# Fitting a minibinder to an LTXXQ motif family protein

The starting design is a 76-residue minibinder that lays its second helix against the helices of its target, an LTXXQ motif family protein from Reinekea marinisedimentorum.

Target sequence: MKNMKTKLAAAGLALVMSASAVSSFAGTDDASSLDYIYGELGLTAEQQLAANDAISDLKQNQTSWGSLISVKRHSDKASTAQMQTMTRAYLNAQEAGLMDKLDDVMTDGQAEQLVAFVEVNMPAPDYFAYLDADD

Starting binder: SSEEAKKIIKEAKEILKKKLLEELGAYSDVDEEFLEHAIERFLNVFSRVMEDKIEEHGITDPKDLVKAMEDHFFSP

Backbone model:
């Protein structure tokens, strides 16, 4: 973590673990990734339980929206554009919603870093790639 | 008041849920109950935005909040 190479993120993104440690269980084991960031932020067990609940709700919301998008599918170009606009508003509101829930139980700094970690390491599905597919 | 805002939001969510269910359900072979729950989750994510809209625009009628949220959803 000591050199200026691009693999070390600038301030404003959570650079919470080395790439090698994250790679050992990142991508497919969200519980292991969360344990790492919770340790880095110094969260109490109670804070971790609250964060687990908030993140689980976020992921369920993301799954539900993915299901809605798949049902709507590309049956109408105007409908697709409408879904893109709603999806953009939804993604903006999700970040604010997660931040709001986390602010109830931890410091603003901890919440900001956890939100950033979740967005980088547990991203929402690429709804726009799906919606932008040619008819 | 906070309690008045919560009532306005609750009523607006019910109106929006019915509108979205009708609009999205027209092209769906998914169970209506599942679709309704997905729409409820969608609207719940906007609860803070709804509070902000009420405060910003001095909203007292749920129908005005519905309009503000439709503009929010469908404006570029």
């Amino acid at each position: 973590m000591k050199n200026m190479k691009t693999k070390l993120a600038a301030a404003g993104l959570a650079l919470v673990m080395s790439a090698s440690a994250v790679s050992s269980f990142a991508g497919t084991d969200d519980a292991s990734s969360l344990d790492y960031i919770y340790g880095e932020l110094g969260l109490t067990a109670e804070q971790q339980l609250a964060a687990n609940d908030a993140i689980s709700d976020l992921k369920q919301n993301q799954t539900s929206w993915g299901s809605l998008i798949s049902v709507k599918r590309h049956s109408d170009k105007a409908s697709t554009a409408q879904m893109q606009t709603m999806t953009r508003a939804y993604l903006n509101a999700q970040e604010a919603g997660l931040m709001d829930k986390l602010d109830d139980v931890m410091t603003d700094g901890q919440a900001e870093q956890l939100v950033a970690f979740v967005e980088v390491n547990m991203p929402a599905p690429d709804y726009f790639a799906y919606l932008d597919a040619d008819d | 008041s906070s309690e008045e805002a919560k009532k306005i939001i609750k009523e607006a969510k019910e109106i929006l849920k019915k509108k979205l269910l009708e609009e999205l359900g027209a092209y769906s072979d998914v169970d209506e109950e599942f679709l309704e729950h997905a729409i409820e989750r969608f609207l719940n994510v906007f609860s803070r935005v709804m509070e902000d809209k009420i405060e910003e625009h001095g909203i007292t009628d749920p129908k005005d909040l519905v309009k503000a949220m439709e503009d929010h959803f469908f404006s570029p």

The binder's Phe42, Val45 and Phe46 gather around target Tyr90. Its Arg41 and Arg48 form salt bridges with target Asp57 and Asp100, and its Leu24 and Val30 reach target Lys72 and Val71.

All structures and outcomes here come from a computer model, and none is measured in the laboratory. Each mutant is compared with the parent sequence, the best design up to that point. Replaced residues always belong to the binder.

## The middle of the second helix

What happens with valine in place of Leu35, tyrosine in place of Phe42 and aspartate in place of Phe46? Leu35 touches target Leu68, Phe42 meets target Trp65, Met86 and Tyr90, and Phe46 lies against target Ala89, Tyr90 and Ala93.

Result: Computed binding goes down, and the parent stays. The model finds no reliable placement for this mutant. Bringing a charge and a hydroxyl into a largely nonpolar patch may be costly, but no single replacement can be blamed.

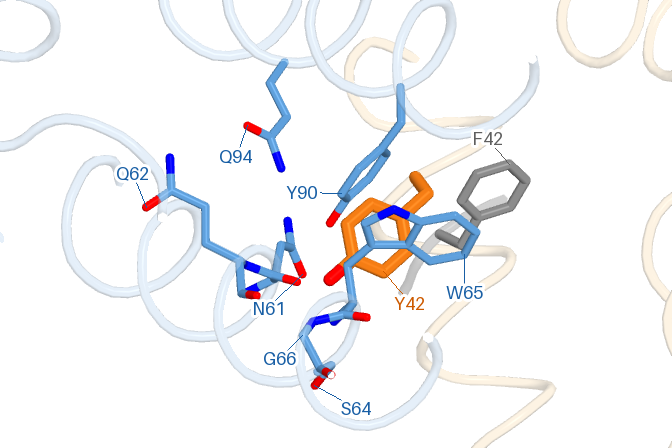
Tyrosine in place of Phe42, overlaid on the parent's pose near target Asn61, Trp65 and Tyr90, with the old side chain gray, the new one orange and target residues blue. Here and below, any dashes link polar atoms that lie close in one sampled model; the text goes by what most predictions agree on, which may be fewer bonds.

What about methionine in place of Phe42, the ring that sits against target Trp65, Met86 and Tyr90?

Result: This is a far better predicted binder and becomes the parent sequence. Met42 keeps target Trp65 and Tyr90 and trades Met86 for Leu68. A flexible nonpolar chain probably fits this space better than a rigid ring.

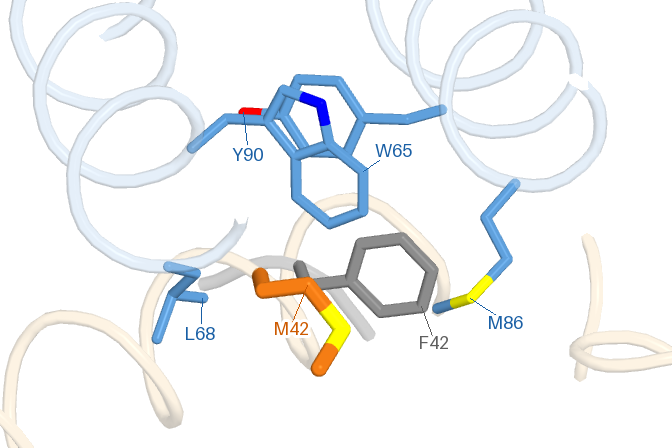
Methionine in place of Phe42, with target Trp65, Leu68, Met86 and Tyr90.

How does the binder fare with tyrosine in place of Glu23, glutamate in place of Tyr27 and phenylalanine in place of Ala38? In the parent, Glu23 pairs with target Lys72, Tyr27 rests on target Ser75 and Lys77, and Ala38 faces target Ser64 and Leu68.

Result: Computed binding falls sharply, so the parent is kept. No dependable pose emerges. Removing a salt bridge, losing the Tyr27 ring and crowding position 38 are all possible causes.

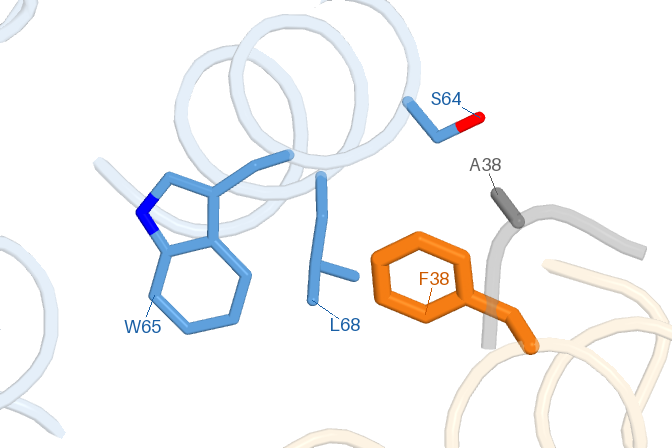
Phenylalanine in place of Ala38, with target Ser64, Trp65 and Leu68.

What follows from histidine in place of Ala38, isoleucine in place of His72 and proline in place of Ser75? Ala38 touches target Ser64 and Leu68, while the other two have no lasting hold on the target.

Result: Computed binding rises greatly, and all three replacements enter the parent sequence. His38 hydrogen-bonds to target Ser64 and lies against Ser67 and Leu68. Ile72 grazes target Met86 and Ala89. Pro75 rests on target Gln82 and Met86, with a backbone hydrogen bond to Gln82. The gain may come from either region or both.

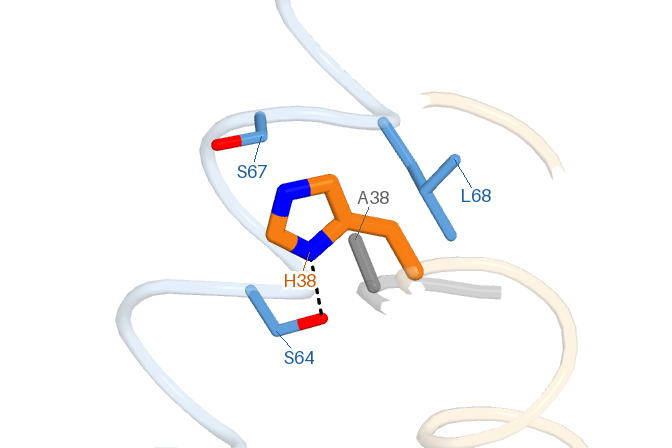
Histidine in place of Ala38, with target Ser64, Ser67 and Leu68.

## Position 41 and the polar patch

What does glycine in place of Arg41 do? The arginine forms a salt bridge with target Asp57, hydrogen-bonds to Gln60 and Asn61, and touches Ser64.

Result: The mutant is a poorer predicted binder and is set aside. Gly41 only brushes target Asn61. Losing the polar network is the likely cost, and glycine also tends to weaken helices.

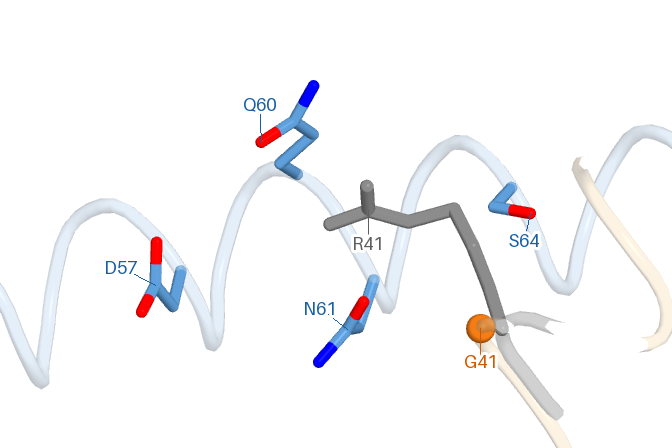
Glycine in place of Arg41, with target Asp57, Gln60, Asn61 and Ser64.

And histidine in place of Arg41, facing the same target Asp57, Gln60, Asn61 and Ser64?

Result: Computed binding drops steeply, and arginine stays. His41 retains a hydrogen bond to target Asn61 but is probably too short and too weakly charged to pair with Asp57. The contacts do not explain why it fares worse than glycine.

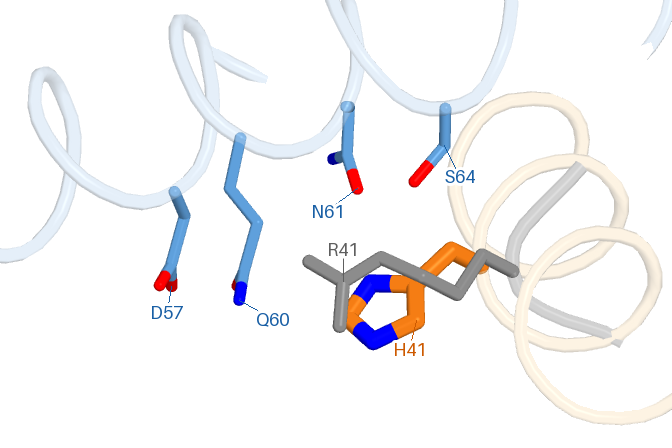
Histidine in place of Arg41, with target Asp57, Gln60, Asn61 and Ser64.

What comes of isoleucine in place of Tyr27, phenylalanine in place of Val30 and glutamate in place of Arg41? Tyr27 touches target Ser75 and Lys77, Val30 skims target Val71, and Arg41 engages the patch around target Asp57.

Result: A much poorer predicted binder comes out, leaving the parent unchanged. Phe30 settles on target Val71, but Ile27 loses Lys77 and Glu41 hardly reaches Asn61 and Ser64. An acid near target Asp57 is a plausible culprit, though its effect is not isolated.

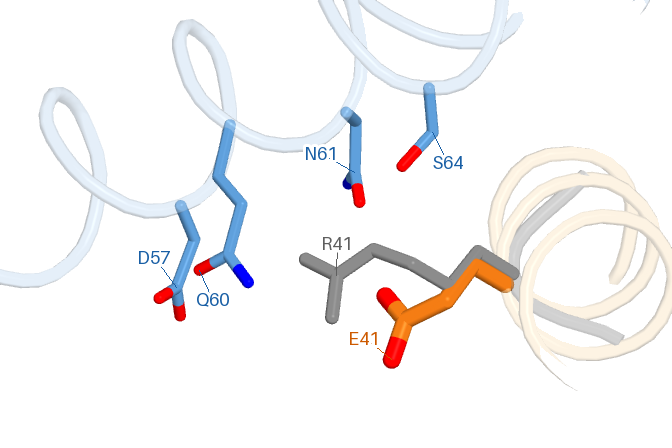
Glutamate in place of Arg41, with target Asp57, Gln60, Asn61 and Ser64.

## Along the helix, from target Leu68 to Ala93

What if phenylalanine returns in place of Met42, which touches target Trp65, Leu68 and Tyr90?

Result: Computed binding goes far down, so methionine remains. The ring again meets target Met86 instead of Leu68, and the binder's hydrogen bonds to target Gln60 and Gln82 disappear. This suggests that the ring shifts how the whole binder sits.

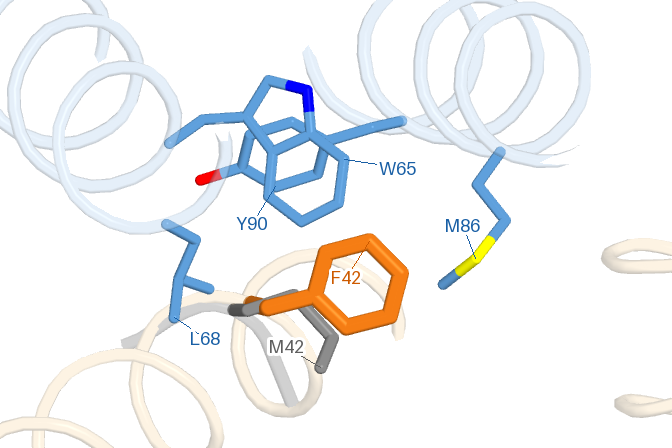
Phenylalanine in place of Met42, with target Trp65, Leu68, Met86 and Tyr90.

What is the effect of valine in place of His38, which hydrogen-bonds to target Ser64 and leans on Ser67 and Leu68?

Result: The loss in computed binding is large, and histidine is retained. Val38 still touches target Ser64 and Leu68, but the hydrogen bond and the Ser67 contact go. Histidine probably suits this site by offering both a polar group and a flat face, whereas valine is nonpolar and less comfortable in a helix.

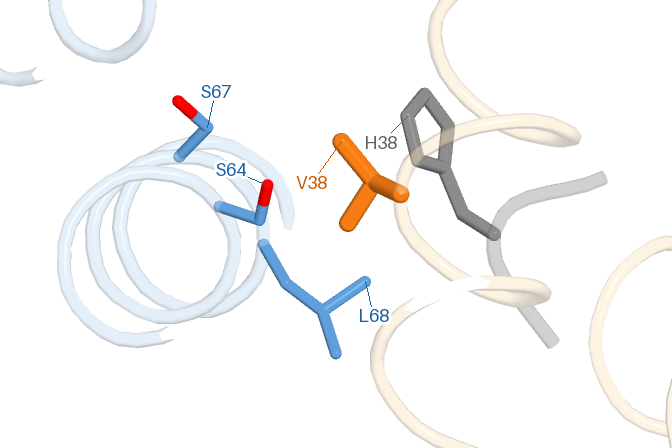
Valine in place of His38, with target Ser64, Ser67 and Leu68.

How about leucine in place of Phe34, alanine in place of Phe46 and glutamate in place of Ile72? Phe34 touches target Ser67, Phe46 covers target Ala89, Tyr90 and Ala93, and Ile72 lightly meets target Met86 and Ala89.

Result: This mutant is a far poorer predicted binder and is dropped. Neither Leu34 nor Ala46 keeps a consistent contact, while Glu72 grazes the same nonpolar residues as before. Lost aromatic packing is a likely contributor.

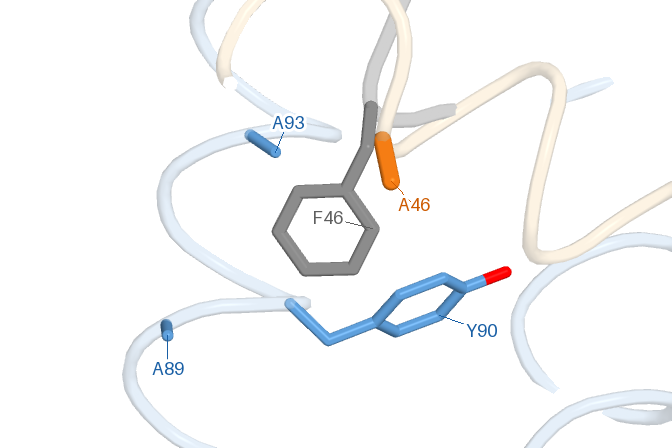
Alanine in place of Phe46, with target Ala89, Tyr90 and Ala93.

What happens with alanine in place of Phe34, aspartate in place of Arg41 and histidine in place of Val45? Phe34 rests on target Ser67, Arg41 holds the patch around target Asp57, and Val45 nestles among target Asn61, Tyr90, Ala93 and Gln94.

Result: Computed binding declines heavily, and the parent stands. The binder adopts a different pose, with Ala34 off the target, Asp41 hydrogen-bonded to target Gln94, and His45 against target Ala93 and Gly97. Together, the replacements seem to remove too much of what sets the helix's position.

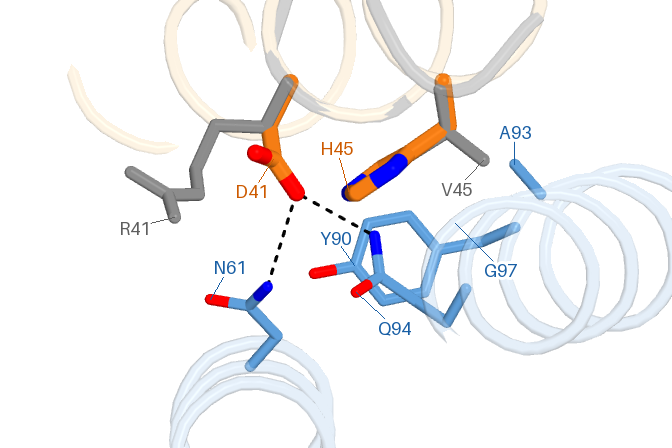
Histidine in place of Val45 and aspartate in place of Arg41, with the parent overlaid on the mutant's pose near target Asn61, Ala93, Gln94 and Gly97.

## The first helix and the edges of the interface

What does phenylalanine in place of Leu24 do, where the leucine touches target Val71?

Result: Computed binding is essentially unchanged, and leucine stays. Phe24 reaches target Leu68 and Lys72 as well as Val71. There appears to be room for a ring, but the extra contact brings no clear benefit.

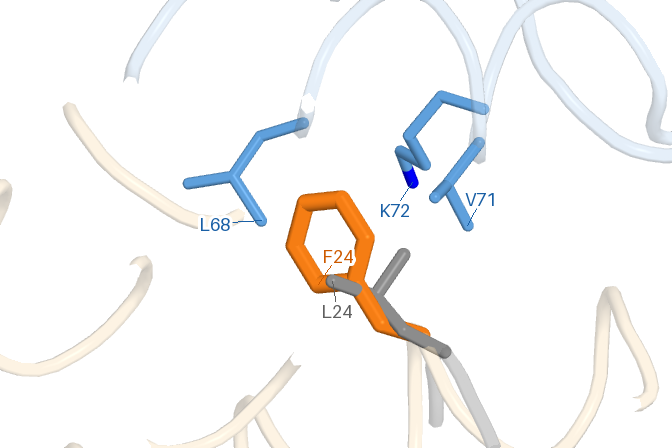
Phenylalanine in place of Leu24, with target Leu68, Val71 and Lys72.

What about isoleucine in place of Leu24, glutamate in place of Arg41 and methionine in place of Phe46? The old residues meet target Val71, the patch around Asp57 and the surface around Tyr90, respectively.

Result: The mutant is a much poorer predicted binder and is not kept. The model cannot place it with confidence. Reversing the charge at 41 and removing the ring at 46 may both matter, so little can be inferred about isoleucine.

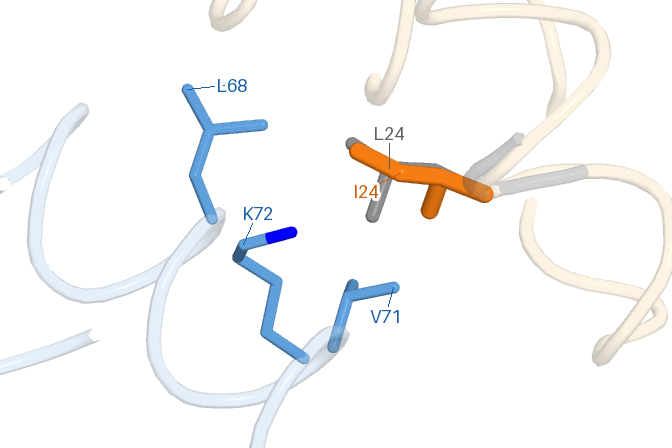
Isoleucine in place of Leu24, overlaid on the parent's pose beside target Leu68, Val71 and Lys72.

How does the binder respond to alanine in place of His38, lysine in place of Arg41 and isoleucine in place of Arg48? His38 hydrogen-bonds to target Ser64, and the arginines pair with target Asp57 and Asp100.

Result: Down goes computed binding, and the parent is retained. Ala38 touches only target Leu68. Lys41 hydrogen-bonds to target Asn61 but misses Asp57, and Ile48 lies on target Ala93, Ala96 and Asp100 without a salt bridge. Any of these lost polar links could contribute.

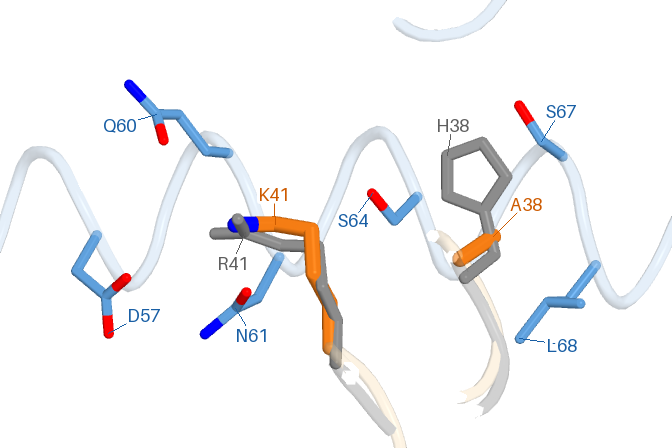
Lysine in place of Arg41 and alanine in place of His38, with target Asp57, Asn61, Ser64 and Leu68.

What follows from aspartate in place of Glu23, tyrosine in place of His57 and isoleucine in place of Phe73? Glu23 now only skims target Lys72, His57 has no regular target contact, and Phe73 brushes target Met86.

Result: Computed binding goes up, and this mutant becomes the parent sequence. Asp23 forms a salt bridge with target Lys72, and binder Pro75 gains target Thr85. Tyr57 stays clear of the target, and Ile73 still just brushes Met86. The new contacts may help, but the credit cannot be divided.

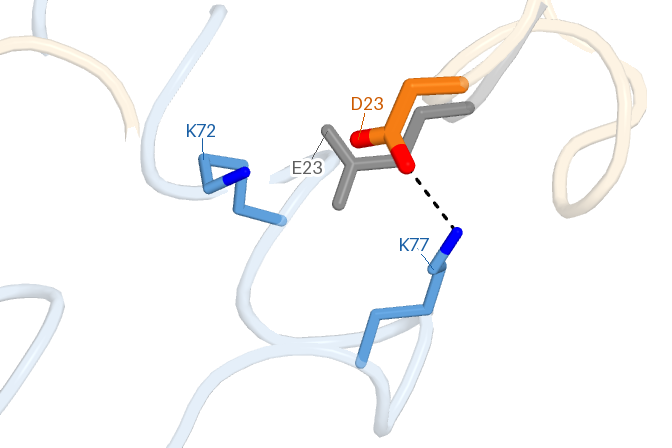
Aspartate in place of Glu23, with target Lys72 and Lys77.

What comes of tyrosine in place of Leu20, threonine in place of Arg48 and methionine in place of Phe74? Arg48 pairs with target Asp100, while neither of the others steadily touches the target in this parent.

Result: This is a better predicted binder, and all three replacements are carried forward. Thr48 rests on target Ala96 and Met74 on target Met86, while Tyr20 makes no lasting contact. Yet the salt bridges to target Asp100 and Lys72 vanish, and binder Glu51 comes near the like-charged Asp100. The new packing may outweigh those costs, though the contacts only partly explain the gain.

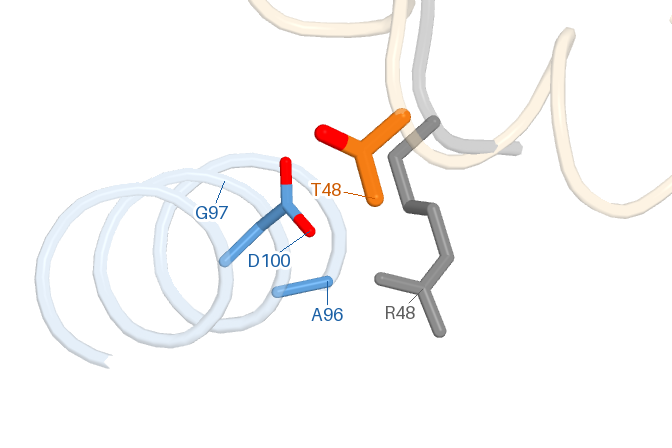
Threonine in place of Arg48, with target Ala96, Gly97 and Asp100.

## What the target asks of a binder

That last mutant is the best design overall, with a confidently modelled interface and far better predicted binding than the start.

Final binder: SSEEAKKIIKEAKEILKKKYLEDLGAYSDVDEEFLEHHIERMLNVFSTVMEDKIEEYGITDPKDLVKAMEDIIMPP

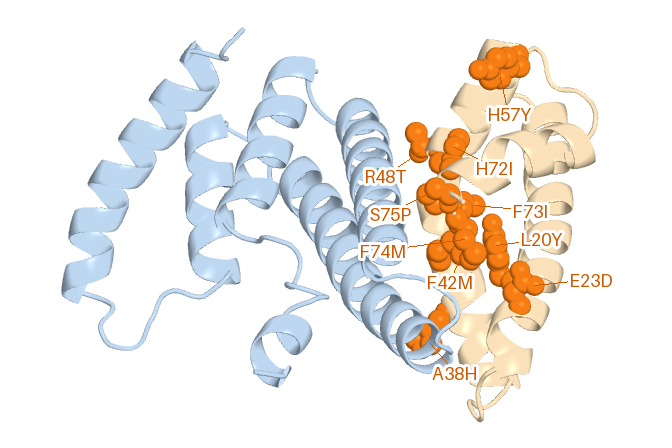
The whole final complex, with the target pale blue, the binder pale orange and side chains that differ from the start as orange spheres.

The predictions favor an interface carried by the binder's second helix, with the clearest evidence at three positions. Position 42 does best with flexible methionine against target Trp65, Leu68 and Tyr90. Position 41 favors long, positive arginine, which reaches target Asp57, Gln60 and Asn61. Position 38 favors histidine, hydrogen-bonded to target Ser64.

Evidence from combined replacements also supports keeping aromatic Tyr27, Phe34 and Phe46 and compact, nonpolar Val45. The best design covers target Met86 with Met74 and Pro75, and target Val71 with Leu24 and Leu35. Its salt bridges to target Lys72 and Asp100 are gone, so those appear dispensable.

The predictions argue against phenylalanine at 42, valine at 38, and short or acidic residues at 41, and more tentatively against giving up the ring at 46.